# Mutating a nanobody against biotin carboxyl carrier protein

A lysine flanked by two methionines marks this site on the target, the biotin carboxyl carrier protein subunit of a bacterial acetyl-CoA carboxylase. The binder is a nanobody of 122 residues.

Target sequence: MKNYTITVNGNVYDVTVEETGSTPSTASAPRRAAAPAAAAPKAAAPAGAGSIKVEAGAAGKVFKLEAKVGDAVKKGDTLLILEIMKMETPVVAPQDGTVASIDVAVGDSVESGALLATLN

Starting nanobody: QVQLQESGGGLVQAGGSLRLSCAASGNIYIINAEGWYRQAPGKERELVAGINSLGTIKYADSVKGRFTISRDNAKNTVYLQMNSLKPEDTAVYYCAVIALQYGGTVRLYPYWGQGTQVTVSS

Computed backbone of the complex, before any changes:
């Protein structure tokens, strides 16, 4: 039996792991892994909550956030600003909608494929 | 797919001028930023001038006051006016566009031109 302390997004978890292949988890009653409590203001929705996903296609750094979850936006409104290839690059709403999630924070490094925001 | 067609490079005497053009075509949803980069032999590619969809313009210190970036939205074309050219400006100049693309998901992609040679003779 091995104990691990794991930190996920600033949350500390203590887990107990049995050795590989010895016992299936008998406590695997599926807890739909408790959705992280929406205790933090920016955890209002899980990643990918909105139907319209806006992703990075290149590496960059989050320079500034402009929109908040719940904001009504129109096509072209700035959601956030990345620095990509040394250019401040606005990430704009692709269509009219409501911000469902903002999935990055100022100062984050992002890679190609990273989810930035979602809209409904 | 986005295609970038660069033009306007060539050989020019020191003190002269060139105007580079970069026309974007293809399946473009929203252009978020555009710029010119250059790479001289033995050097890393560097940003020369950029303009974003908010109108923010950035120049490399080495070209301020000599180069001007501009955009013609009707033609989807970005220009680099290069005045008072110096031999140190000799490089391959690349157009780049950072654009949102729609297809399954909406993704912000960089696109590059093939480059155009600028040679400034003394």

That lysine, target Lys86, meets the nanobody's framework, while the binding loops CDR1, CDR2 and CDR3 cover nearby strands and loops. Numbering is sequential along each chain. All structures and binding outcomes here are computational estimates, and none has been measured. Each variant is compared with the working design, the best one so far.

## L54S

Binder Leu54, in CDR2, rests against target Pro90. What is the expected binding outcome of L54S?

Probably unchanged binding. Serine only grazes Pro90, which suggests that the leucine's contact contributes little.

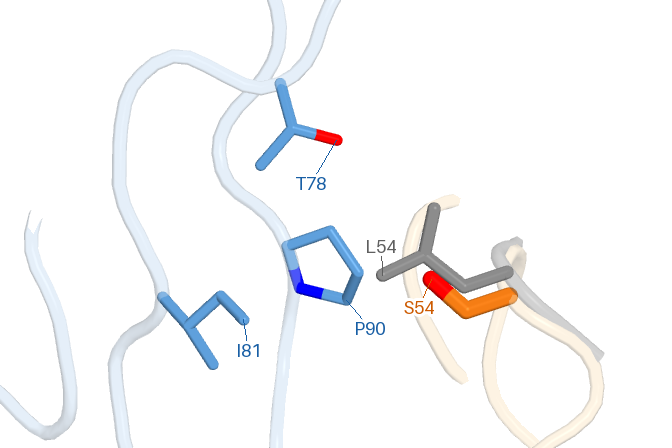
L54S, with the old side chain gray, the new one orange, and target Thr78, Ile81 and Pro90 blue. The close-ups each come from a single predicted structure, whose polar contacts are dashed; a bond that most other predictions lack is treated as absent in the text.

## T105Y

Binder Thr105, in CDR3, touches target Glu55. Does T105Y leave binding intact?

Yes, predicted binding is essentially untouched. Tyrosine meets the same glutamate and finds no new partner for its ring, so threonine stays.

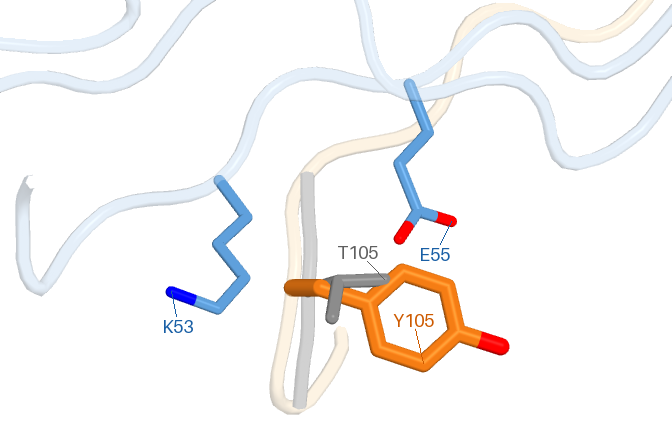
T105Y beside target Lys53 and Glu55.

## N52Q

Binder Asn52, in CDR2, hydrogen-bonds to the backbone of target Glu88 and contacts Pro90. What does N52Q do to the strength of the complex?

It is predicted to weaken it. Glutamine keeps the hydrogen bond but loses Pro90, perhaps because the longer side chain cannot fit both at once.

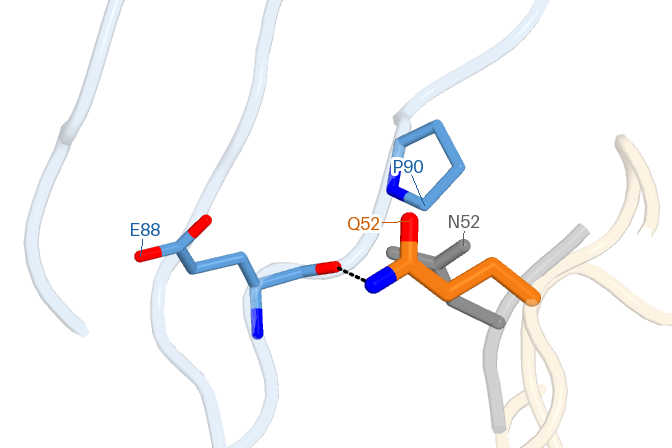
N52Q with target Glu88 and Pro90.

## L100F

Binder Leu100, in CDR3, only brushes target Val54 and Val92. Does the L100F variant bind more tightly or more loosely than the working design?

More tightly, by prediction, and L100F is carried forward. Phenylalanine settles against both valines, its larger ring apparently covering a hydrophobic patch that leucine scarcely reaches.

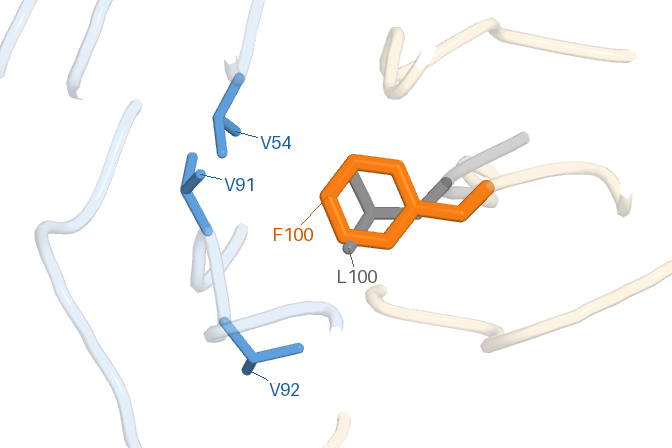
L100F with target Val54, Val91 and Val92.

## Y29V

Binder Tyr29, in CDR1, lies against target Lys75 and Pro94 and hydrogen-bonds to the Pro94 backbone. What should we expect from Y29V?

Probably diminished binding. Valine still touches Pro94 but loses Lys75 and the hydrogen bond, likely because it is short and has no polar tip.

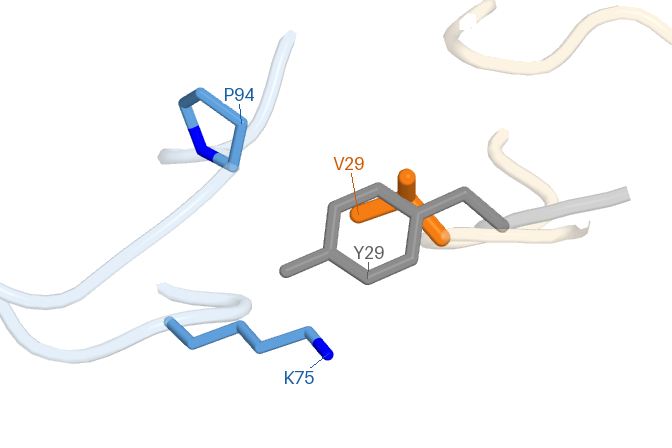
Y29V beside target Lys75 and Pro94.

## Y109F

Binder Tyr109, in CDR3, leans on target Gly57. Does binding survive Y109F?

Yes, it is computed to be about the same. Phenylalanine keeps the Gly57 contact, so the hydroxyl seems dispensable. The working design does not change.

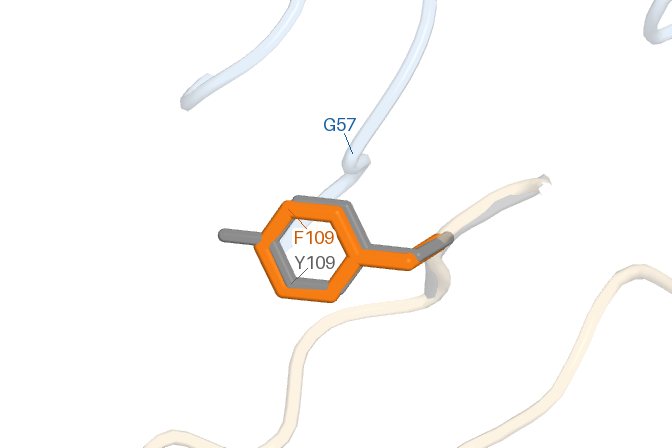
Y109F next to target Gly57.

## L108E

Binder Leu108, in CDR3, forms backbone-to-backbone hydrogen bonds with target Glu55 and Gly57. How does L108E affect the strength of the complex?

It weakens the modelled complex greatly. Both bonds vanish, leaving a faint touch on Gly57. Binder Tyr29, Ile30 and Phe100 also lose their packing against target Pro94, Lys75 and Val54, respectively. A negative charge near Glu55, replacing a hydrophobic side chain, may dislodge the loop and shift the nanobody.

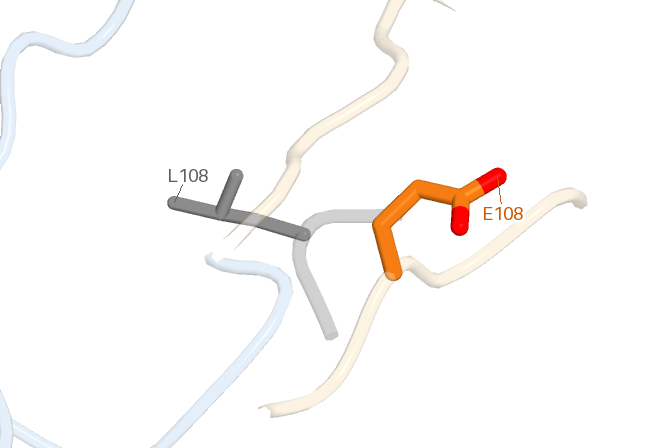
L108E, with the old binder laid onto the new pose and no target residue near enough to draw.

## L108D

Aspartate, a shorter acid, now replaces binder Leu108, the backbone partner of target Glu55 and Gly57. Is the L108D variant tighter or looser than the working design?

Far looser, the prediction says. Aspartate loses both bonds and merely skims target Gly57, Thr89 and Pro90. Binder Tyr29 releases target Pro94, and binder Ile30 releases target Lys75. The cost of burying a charge could explain why both acids fare badly.

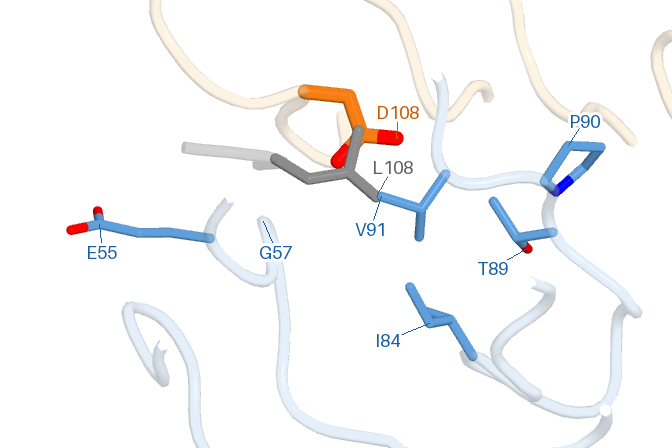
L108D among target Glu55, Gly57, Ile84, Thr89, Pro90 and Val91.

## L108G

Glycine removes the side chain of binder Leu108, whose backbone bonds to target Glu55 and Gly57. What is the expected outcome of L108G?

Probably weaker binding. The bonds give way to glancing contacts with target Gly57 and Ala58, and CDR1 suffers the same losses as with aspartate. Charge therefore seems only part of the problem: leucine's side chain probably holds its backbone in place for pairing.

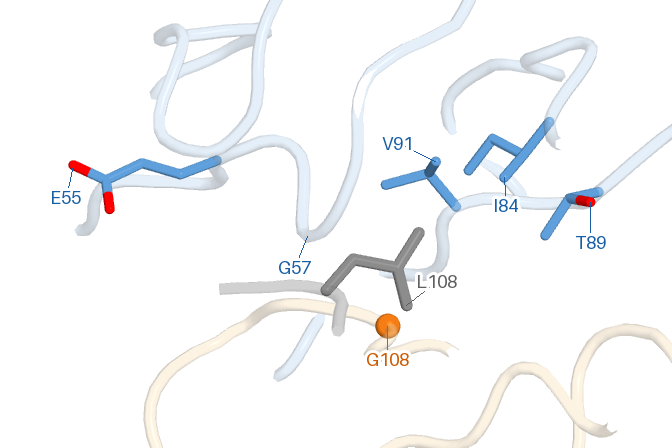
L108G among target Glu55, Gly57, Ile84, Thr89 and Val91.

## R107P

Binder Arg107, in CDR3, lies along target Glu55, Ala56 and Gly57 and forms a salt bridge with Glu55. Does R107P leave binding intact?

No, it impairs predicted binding. Proline touches only Glu55, without a salt bridge. Binder Val106 also loses its backbone bond to Glu55 and its contact with target Pro94. The missing charge and proline's constrained backbone may both contribute.

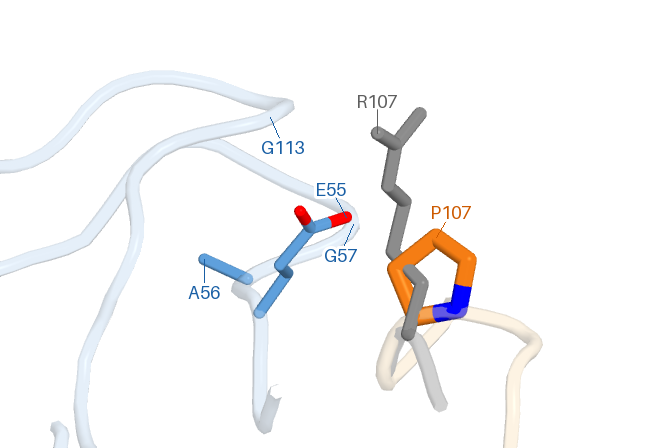
R107P with target Glu55, Ala56, Gly57 and Gly113.

## Y109S

Binder Tyr109 still sits against target Gly57. What does Y109S do to the strength of the complex?

It is predicted to strengthen it, and Y109S joins the working design. Serine hardly reaches Gly57, so the contacts do not explain the gain. Since phenylalanine makes no notable difference, shedding the bulky ring may let the loop settle more easily.

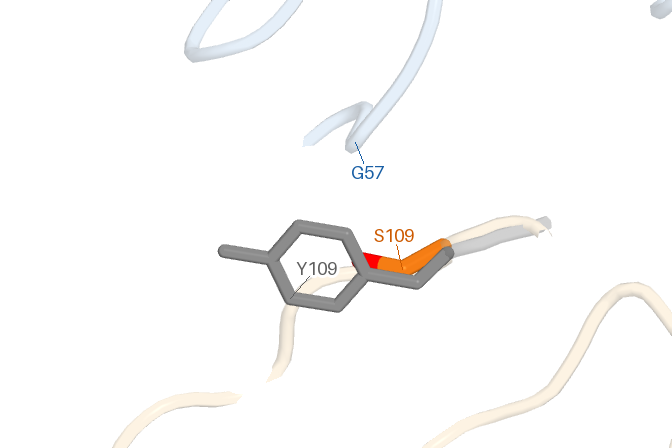
Y109S next to target Gly57.

## Y29F

Phenylalanine removes only the hydroxyl of binder Tyr29, which touches target Lys75 and Pro94 and bonds to the latter's backbone. Does the Y29F variant bind more tightly or more loosely?

More loosely, by prediction. Phenylalanine makes no lasting target contact. Together with Y29V, this suggests that the hydroxyl's hydrogen bond anchors the ring.

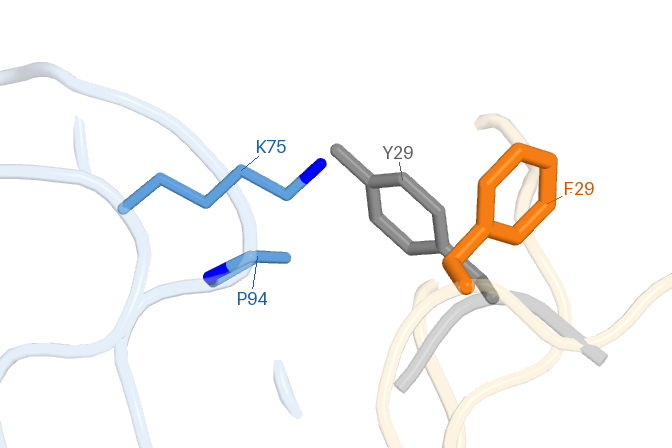
Y29F beside target Lys75 and Pro94.

## N32Y

Binder Asn32, in CDR1, hydrogen-bonds to the backbone of target Pro90. What outcome is expected for N32Y?

Probably diminished binding. Tyrosine trades that bond for contacts with target Thr89, Val91 and Val92, and binder Tyr29 gains a hydrogen bond to target Lys75. However, binder Ile30 loses Lys75, and binder Phe100 loses both its valines. The added bulk seems to displace more useful contacts than it creates.

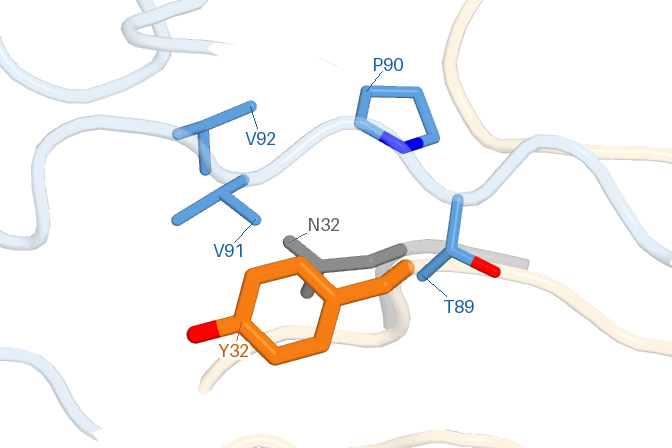
N32Y with target Thr89, Pro90, Val91 and Val92.

## V106F

Binder Val106, in CDR3, touches target Pro94 and pairs its backbone with that of Glu55. Does V106F preserve binding?

Yes, and it improves it in the prediction, so V106F is kept. Phenylalanine retains both interactions and adds target Ile52 and Gln95. This broader coverage apparently outweighs a lost contact between binder Phe100 and target Val92.

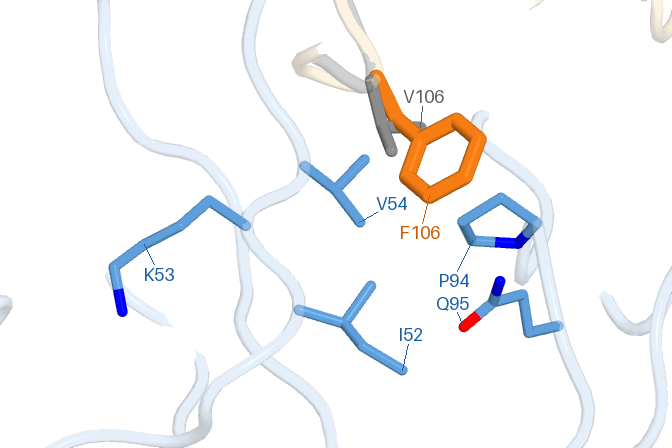
V106F among target Ile52, Lys53, Val54, Pro94 and Gln95.

## P110L

Binder Pro110, in CDR3, nestles against target Ala58 and Met85. What does P110L do to the strength of the complex?

Nothing notable is predicted, and proline stays. Leucine keeps only Ala58. Binder Leu47 and Ile98 lose target Met87 and Met85, respectively, while binder Phe100 regains target Val92. These changes may roughly cancel.

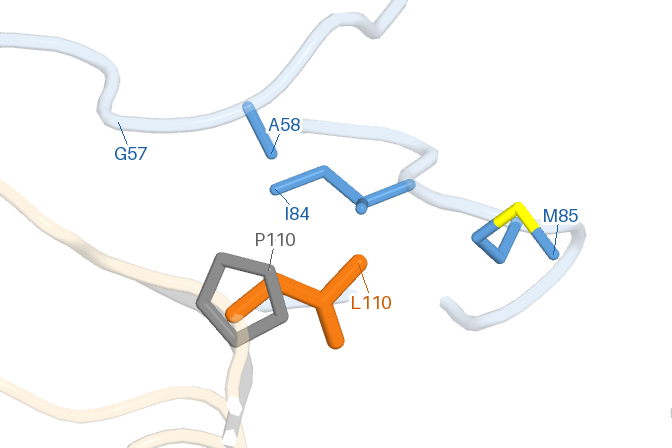
P110L with target Gly57, Ala58, Ile84 and Met85.

## P110I

Isoleucine, branched close to the backbone, replaces binder Pro110 at its contact with target Ala58 and Met85. Is the P110I variant tighter or looser than the working design?

Neither; it is expected to bind about as well and is not adopted. Isoleucine keeps Ala58, but both it and binder Ile98 lose Met85. Binder Phe100 again recovers target Val92, which may compensate.

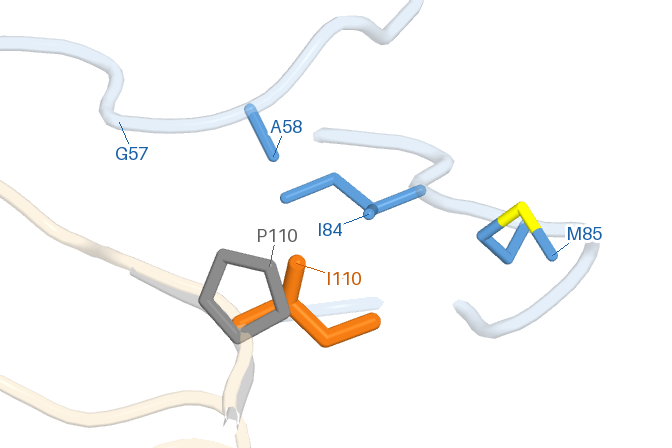
P110I with target Gly57, Ala58, Ile84 and Met85.

## L100F, V106F and Y109S together

The best design carries these three CDR3 mutations. It is predicted to bind far better than the starting nanobody, and its interface is modelled with confidence.

Final sequence: QVQLQESGGGLVQAGGSLRLSCAASGNIYIINAEGWYRQAPGKERELVAGINSLGTIKYADSVKGRFTISRDNAKNTVYLQMNSLKPEDTAVYYCAVIAFQYGGTFRLSPYWGQGTQVTVSS

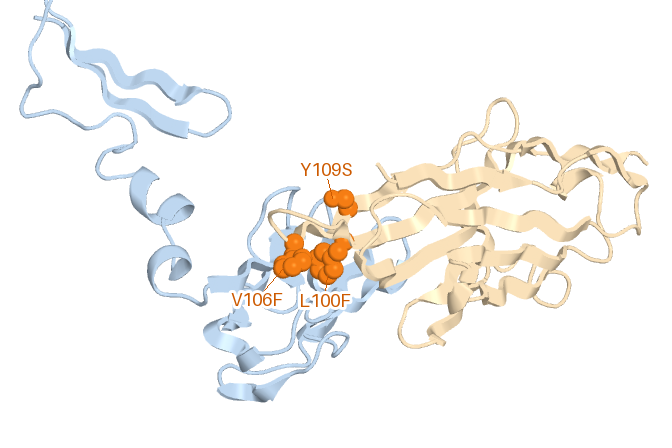
The whole final complex, with the target pale blue, the binder pale orange and the mutated side chains as orange spheres.

## What this target wants from a binder

The predictions favor a CDR3 whose backbone pairs with target Glu55 and Gly57, supported by hydrophobic Leu108 and the salt bridge from Arg107. They favor aromatic rings at binder positions 100 and 106, the first reaching target Val54 and the second Ile52, Pro94 and Gln95. At binder position 109, small serine beats a ring.

Elsewhere on the binder, they favor the hydrogen-bonding side chains of Tyr29, Asn32 and Asn52. Binder Ala33, Tyr37, Leu47, Lys58, Ile98 and Trp112 surround the target's Met85–Lys86–Met87 stretch, although no variant tests them. Binder positions 54, 105 and 110 tolerate the mutations tried without gain.

The predictions argue most strongly against acids at binder position 108. They also disfavor glycine there, proline at 107, losing the hydroxyl at 29, a bulky ring at 32 and a longer amide at 52.